Designing a nanobody against a bacterial regulator of replication

How does a binder grip a surface on which acidic, basic, polar and hydrophobic groups lie side by side? Each polar group it covers gives up water and needs a partner in return, while each hydrophobic patch calls for a matching shape. That is the problem posed by the helices and loops of our site, on the negative modulator of initiation of replication from Glaesserella parasuis serovar 5. All the structures and outcomes described here are computed predictions, and none is a measurement.

Here is the target: MKTIEVDDELYHYIASRTQAIGESASDILRRLLRLPASPQPFVLVQENMINELKDLAKLPKQKKQLHQQDKVIKQVEFVLASSLFNNETKGVNRFLYLLSALYKADPESFSHATENVQGSERIYFARDEQTILATGSSVKAKQIPESPFWVITNNNTERKGIILCALMNAMELPEELVARIKAQFN

Here is the starting nanobody: QLQLVESGGGLVQAGGSMRLSCAASGFRSFAYMGWHRQAPGKQRELVAKIGYRTAEYDDSVKGRFTISRDNTKNTVYLQMNSLKVEDTAVYYCAAIRFTAEGELTYWGQGTQVTVSS

Co-folded model of the target and the binder:
């Protein structure tokens, strides 16, 4: 709050323009000078930012889940376009790259899907190697990079593609994306 | 042994509400659970299904029916509001697994829903 000196005539004129009890000199002057009642630009910017944060916090769980799925789709598309993936000649490494991306993008959906995607006689996914190895004498497993999960790897490239697509279907990913992944494992 | 047990069907007046439940046992987890229905002389059709994160509805029930699931109980629910005579059918619970051998769908025995005018 600032003060200004005014002469007696101007003081009495300003005071005579009071229109409401408790009205400040600032309110009177803003009215006389045809200025906005308050400096709104700074308040509006701050309120918009605060309202955006409040709106995000109020988003339904379903909309947050759809946003998470878009992240998974974009991450898979990023891997498919990457030189690391496209220059990789070994099917098992391509398989592991995609599984790692799926896990990192949505660990909860991935974890749920691993419980769903299992064979009739074999365990395809587990949180430790020995659980997978215990299903047979010639079973092989590898840890999915940057995840707590292990996956069965003693199968051909076509079978790896089928397992990956079953996992992606259990993660509720679009059929078009699943088909694109299947095509990578011929 | 895997079993799907429906409950909650019966007779209701048009404009009324009804809630169906289906409990699954004999398996840890399903990718999808849902409801199909079959009216007399018609083919079985999807009503609603729910995965881990998303729900899908037939256009004829959008806004009136709500599907939900409780994964800790392996139970799926269908809340049916503003019921119409056209909703009269046998409602079947379904549960879906994805395996490396293919997609497996499991069905309940069905529960009758009759909507009277």
């Amino acid at each position: 709050m600032k003060t200004i000196e005014v002469d007696d005539e101007l003081y009495h004129y300003i005071a005579s323009r009071t229109q409401a009890i408790g009205e400040s000199a600032s309110d009177i002057l803003r009215r006389l000078l045809r200025l906005p009642a308050s400096p709104q630009p700074f308040v509006l910017v701050q309120e918009n930012m605060i309202n955006e944060l409040k709106d995000l916090a109020k988003l339904p769980k379903q909309k947050k889940q759809l946003h998470q799925q878009d992240k998974v789709i974009k991450q898979v598309e990023f891997v498919l376009a990457s030189s690391l993936f496209n220059n990789e000649t070994k099917g098992v490494n391509r398989f592991l790259y995609l599984l790692s991306a799926l896990y990192k993008a949505d660990p909860e959906s991935f974890s749920h899907a691993t419980e769903n995607v299992q064979g009739s006689e074999r365990i395809y996914f587990a949180r430790d190697e020995q659980t997978i190895l215990a299903t047979g004498s010639s079973v092989k497993a590898k840890q999915i990079p940057e995840s707590p999960f292990w996956v069965i790897t003693n199968n051909n490239t076509e079978r790896k593609g089928i397992i990956l697509c079953a996992l992606m279907n259990a993660m509720e990913l679009p059929e078009e994306l699943v088909a694109r992944i299947k095509a990578q494992f011929n | 042994q895997l079993q799907l047990v429906e409950s909650g069907g019966g007779l209701v007046q048009a404009g009324g509400s009804m809630r169906l439940s289906c409990a699954a046992s004999g398996f840890r987890s399903f990718a999808y659970m849902g409801w199909h229905r079959q009216a007399p002389g018609k083919q079985r059709e999807l009503v609603a299904k729910i995965g881990y994160r998303t729900a899908e509805y037939d256009d004829s029930v959008k806004g009136r029916f709500t599907i939900s699931r409780d994964n800790t109980k392996n139970t799926v629910y269908l809340q049916m509001n503003s019921l119409k005579v056209e909703d009269t059918a046998v409602y079947y619970c379904a549960a879906i697994r994805f395996t490396a051998e293919g997609e497996l769908t499991y069905w309940g025995q069905g529960t009758q829903v009759t909507v009277s005018s």

Numbering runs sequentially along each chain and follows no antibody scheme. Each mutant is made from the best design so far, which we call the template, and is compared with it. Substitutions are always in the nanobody, whose binding loops are CDR1, CDR2 and CDR3.

1. We begin with Y52R, in CDR2. The tyrosine lies against target residues E108, S109 and H112, and its backbone hydrogen bonds to E172. The calculation finds little difference, so the template stays. Arginine keeps the backbone bond and the contact with H112, and adds a hydrogen bond to that histidine and a salt bridge to E108. These gains may simply balance the loss of the aromatic ring.

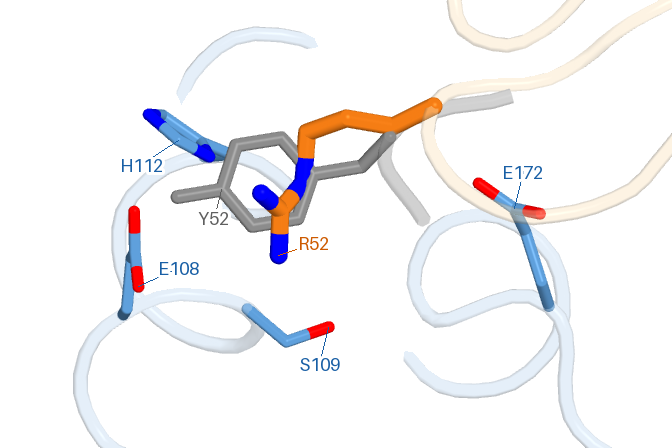
Y52R near target E108, S109, H112 and E172, with the old side chain in gray, the new one in orange and target residues in blue. Dashes in these pictures mark polar contacts in a single prediction; some don't hold up in repeat predictions, and the text doesn't count them.

2. In CDR1, R28K exchanges one positive residue for another where the arginine only grazes the target's E115. The substitution is predicted to strengthen binding slightly, and it enters the template. Lysine rests against E115 and forms a salt bridge with it. Since the charge is unchanged, the advantage probably lies in how the side chain fits.

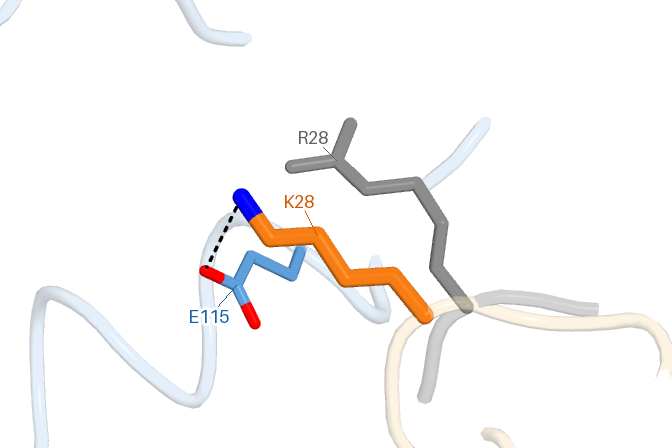
R28K beside target E115.

3. Now consider A31N+Y52R. In CDR1, A31 touches target A170 and makes a backbone hydrogen bond to N116, while Y52 still meets target E108, S109, H112 and E172. The calculation favors this mutant, and both substitutions are carried forward. N31 lies against both N116 and A170, and R52 retains H112 and the backbone bond to E172. In CDR3, A100 gains contact with target V117 and Q118, and E101 bonds to target S120. The whole nanobody may be seated better, though we cannot credit either substitution alone.

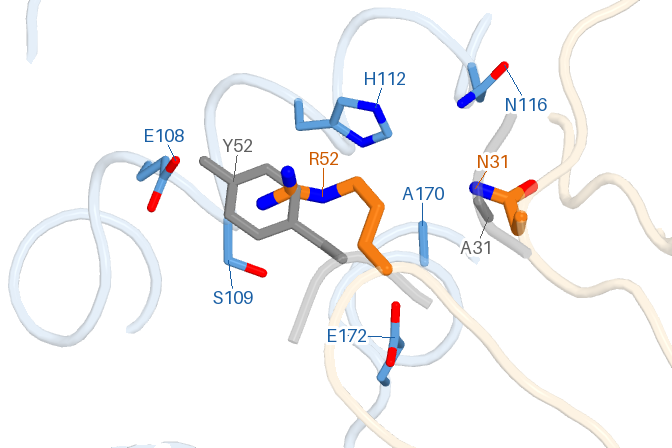
A31N+Y52R with target E108, S109, H112, N116, A170 and E172.

4. S29R+F98Y alters CDR1 and CDR3 together. S29 hydrogen bonds to target N116, and F98 covers target A166, N169 and A170. Predicted binding is about the same, and we keep the template. R29 only brushes E115 and N116, and Y98 retains just N169. Elsewhere, the nanobody's K49 pairs with target E175 and its R97 bonds to the backbone of N116 and Q118, but A100 loses its backbone bond to Q118. It looks like an even trade.

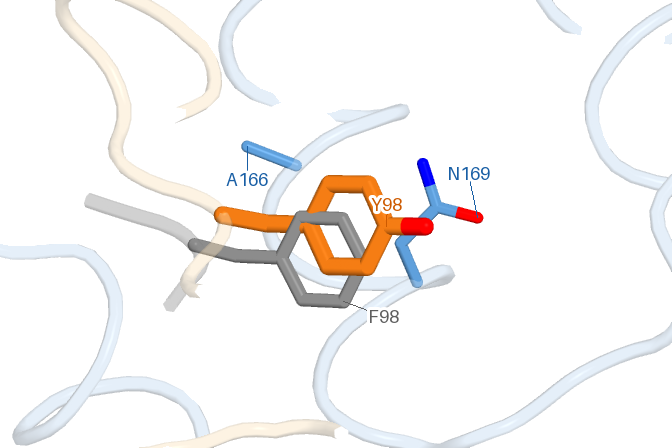
F98Y near target A166 and N169, with the old binder laid onto the new pose.

5. A55T changes a CDR2 alanine that has no lasting contact with the target. This mutant is slightly favored by the calculation and becomes the template. The threonine has no lasting contact either, so the interface does not explain the gain.

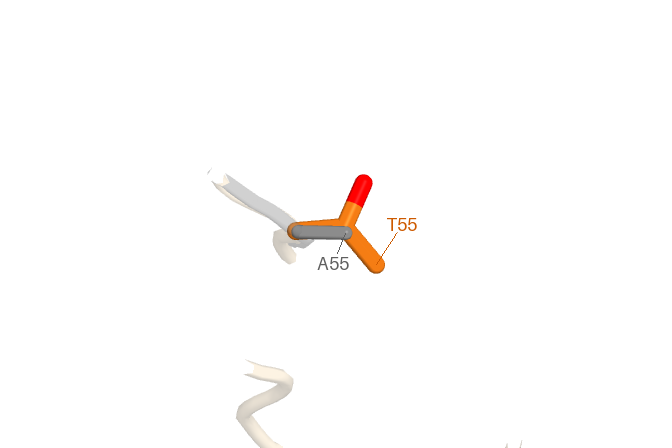
A55T, with the old binder laid onto the new pose and no target residue near enough to draw.

6. Next comes Y32L+A100W. Y32, in CDR1, leans on target E172. A100 sits against target V117, Q118 and Y124, with its backbone bonded to R159 and to the backbone of Q118. The pair is predicted to weaken binding and is set aside. Tryptophan reaches further hydrophobic residues of the target, F125, I163, A166 and L167, but lacks the bond to Q118. L32 hardly reaches E172, and N31 no longer rests on target N116 and A170. The large ring may unseat the loops, although the loss of Y32 could also matter.

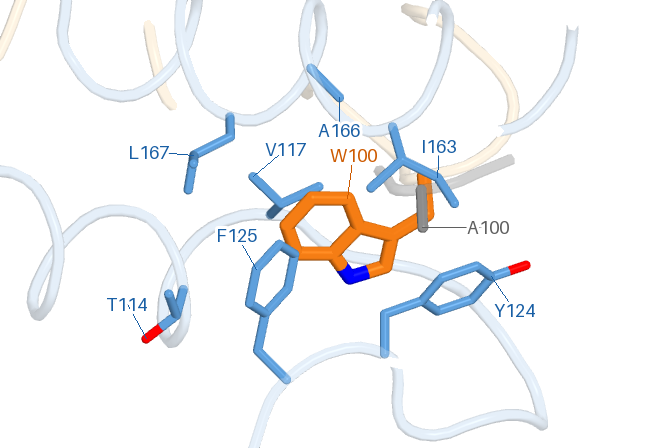
A100W among target T114, V117, Y124, F125, I163, A166 and L167.

7. G51L+A100R replaces a CDR2 glycine that just skims target E172, along with the alanine that adjoins target V117, Q118 and Y124. The calculation strongly disfavors this mutant, and the template stands. The nanobody cannot be placed with any confidence, so we have no new contacts to read. Arginine might be too bulky, or repelled by the target's R159, and leucine might strain CDR2, but these are conjectures.

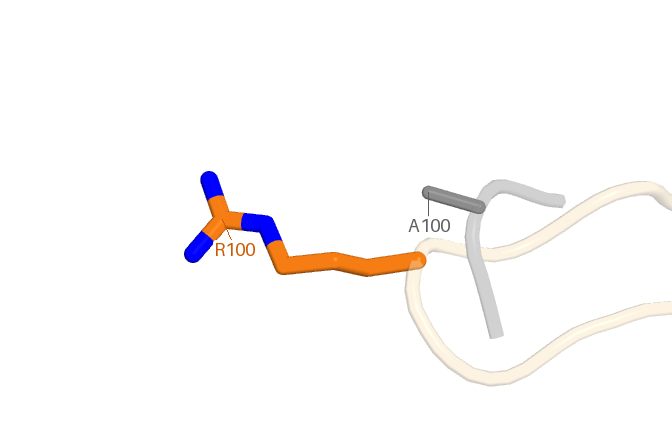
A100R, with the old binder laid onto the new pose and no target residue near enough to draw.

8. We turn to R52H. In the current template, R52 forms a salt bridge with target E108, lies against H112 and bonds through its backbone to E172. Histidine is predicted to weaken binding, so arginine stays. Only the backbone bond survives, and the neighboring R53 also loses its bridge to E108. Because uncharged tyrosine did about as well as arginine earlier, charge is unlikely to be the whole story. Both of those residues reach H112, and histidine may be too short to do so.

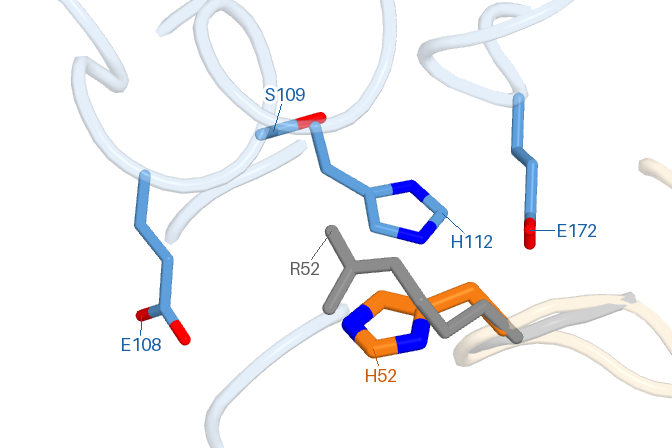
R52H with target E108, S109, H112 and E172.

9. In F30T+R53N, the CDR1 phenylalanine has no steady partner on the target. R53 touches target Q65, forms salt bridges with D106 and E108, and makes a backbone bond to E172. The calculation rates this mutant level with the template, and it is not adopted. N53 keeps Q65 and the backbone bond but gives up the salt bridges, while the nanobody's T55 gains a hydrogen bond to target Q62. That bond may offset part of the loss.

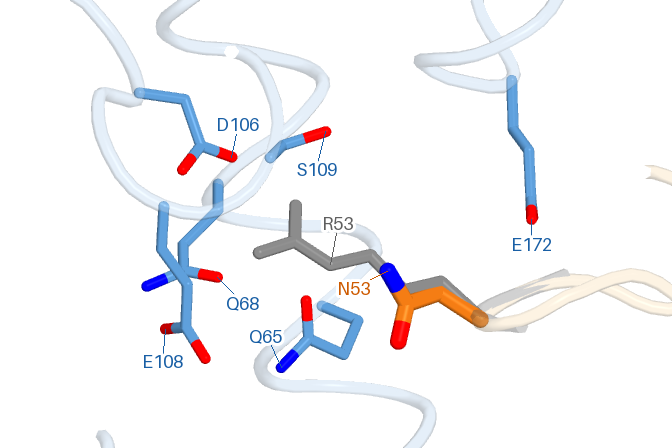
R53N with target Q65, Q68, D106, E108, S109 and E172.

10. A100T is a single substitution at the alanine that nestles against target V117, Q118 and Y124 and bonds to Q118 and R159. It is predicted to weaken binding greatly, and we retain alanine. Threonine reaches target F125 and I163, but its backbone bond shifts from Q118 to V117. In CDR1, S29 loses target N116, and N31 loses N116 and A170. The likely reading is that even a small branched side chain here displaces the nanobody, which also fits the mutants containing tryptophan and arginine.

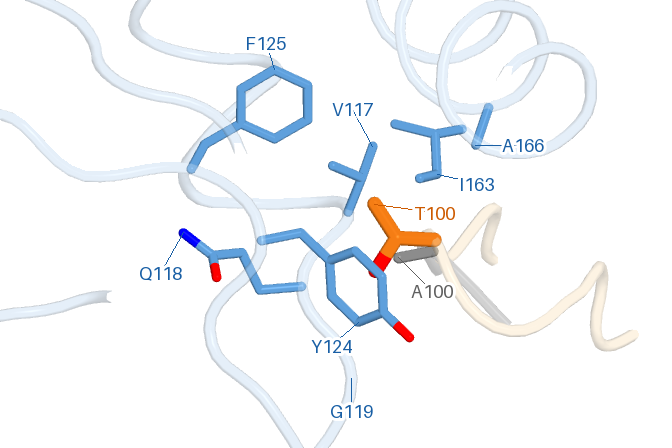
A100T among target V117, Q118, G119, Y124, F125, I163 and A166.

11. Here is R53N by itself, replacing the arginine that pairs with target D106 and E108 and also meets Q65 and E172. It is disfavored by the calculation, so the template is unchanged. Asparagine again keeps Q65 and the E172 backbone bond without the salt bridges, and this time T55 gains no bond to target Q62. The bridges seem to be worth something, though mutant 9 suggests that other changes can make up for them.

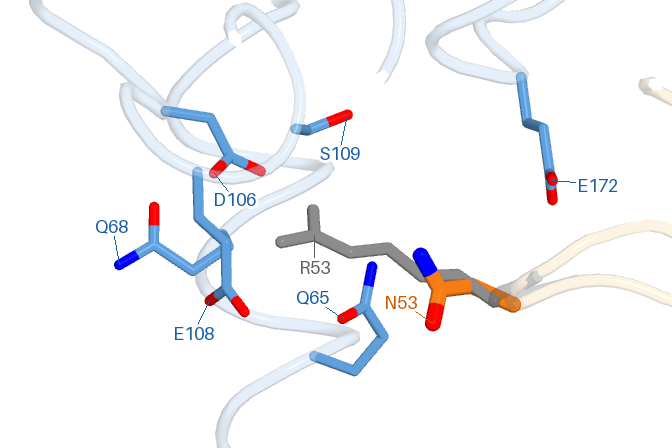
R53N beside target Q65, Q68, D106, E108, S109 and E172.

12. K49N+R53T replaces that same arginine, the partner of target D106 and E108, and a CDR2 lysine that makes glancing contact with target E175. Predicted binding hardly moves, and neither substitution is kept. N49 has no steady partner, while T53 adds a side-chain hydrogen bond to target E172 alongside the backbone bond. Nearby, R52 engages target S109 and T54 settles against E172. Plausibly, these contacts compensate for the missing salt bridges.

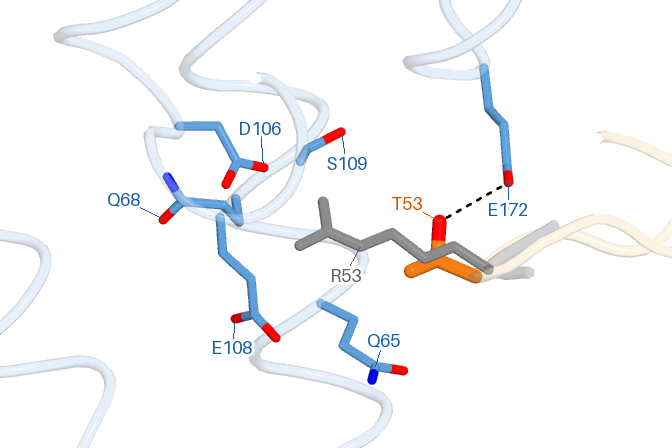
R53T with target Q65, Q68, D106, E108, S109 and E172.

13. Now take F30T+E101Q. F30 has no regular contact with the target, whereas E101 lies against target G119 and hydrogen bonds to the backbone and side chain of S120. The calculation disfavors the pair, and we leave it behind. Q101 bonds instead to target Y124 and R159, and N31 loses target A170. Giving up the hold on S120 is a reasonable explanation, but without either substitution on its own we cannot assign the blame.

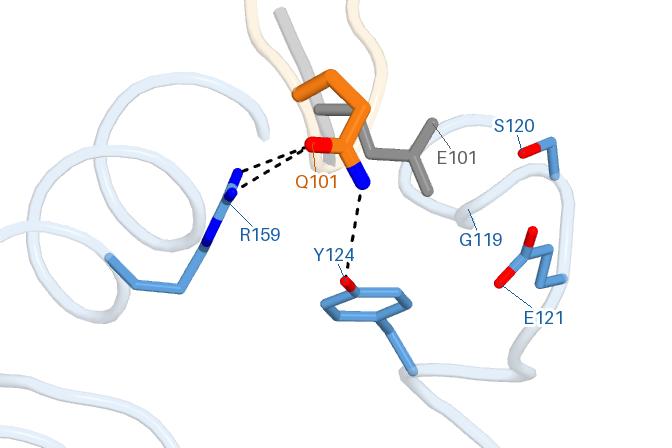
E101Q with target G119, S120, E121, Y124 and R159.

14. N31A restores the starting residue where asparagine rests on target N116 and A170. The calculation has no clear preference, so N31 remains. Alanine makes a backbone bond to N116. The nanobody's R53 gains target Q69 but loses its bridge to E108, R97 bonds to the backbone of N116, and A100 loses V117 and its bond to Q118. These shifts appear to cancel. Since Y52R alone also changed little, the gain in mutant 3 cannot be traced to a single substitution.

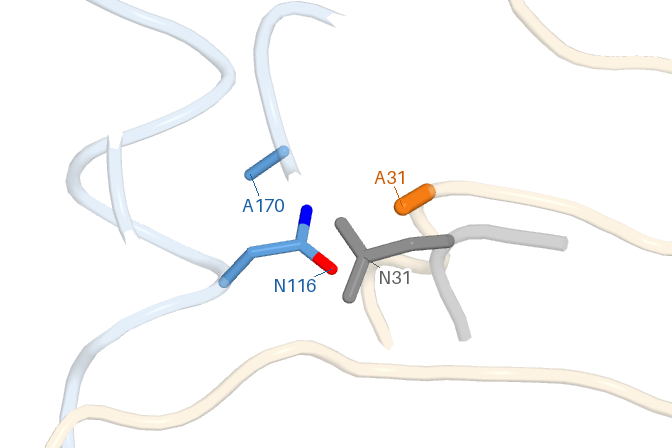
N31A beside target N116 and A170.

The best design overall is mutant 5, which carries R28K+A31N+Y52R+A55T. The calculation favors it by a large margin over the starting nanobody, with moderate confidence in the predicted interface.

Here is its sequence: QLQLVESGGGLVQAGGSMRLSCAASGFKSFNYMGWHRQAPGKQRELVAKIGRRTTEYDDSVKGRFTISRDNTKNTVYLQMNSLKVEDTAVYYCAAIRFTAEGELTYWGQGTQVTVSS

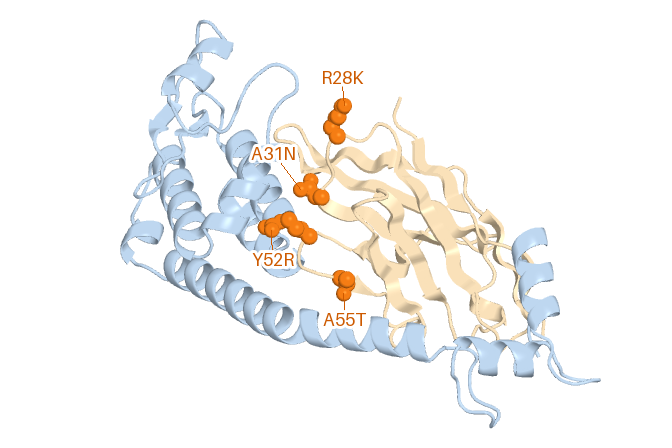
The whole final complex, with the target in pale blue, the binder in pale orange and the side chains that differ from the start as orange spheres.

So what does this target want from a binder? In CDR3, the predictions favor a very small side chain, alanine, at position 100, with its backbone bonded to target Q118 and R159. On either side, they favor retaining the aromatic F98 over target A166, N169 and A170, and the acidic E101 at target S120, although those positions were only varied in pairs.

In CDR2, the backbone of residues 52 to 54 holds target E172, assisted by the T54 hydroxyl and by Y32 from CDR1. The predictions favor a long side chain at 52, arginine or tyrosine, that reaches target H112. Arginine at 53 suits the acidic D106 and E108, though it can be replaced when other changes accompany it. Threonine at 55 has a slight, unexplained edge. In CDR1, lysine at 28 is slightly preferred opposite target E115, S29 bonds to target N116, and either asparagine or alanine serves at 31.

The predictions argue against histidine at 52, asparagine at 53 as a lone substitution and, above all, added bulk at 100, where reaching more of the target's hydrophobic surface appears to cost contacts elsewhere in the interface.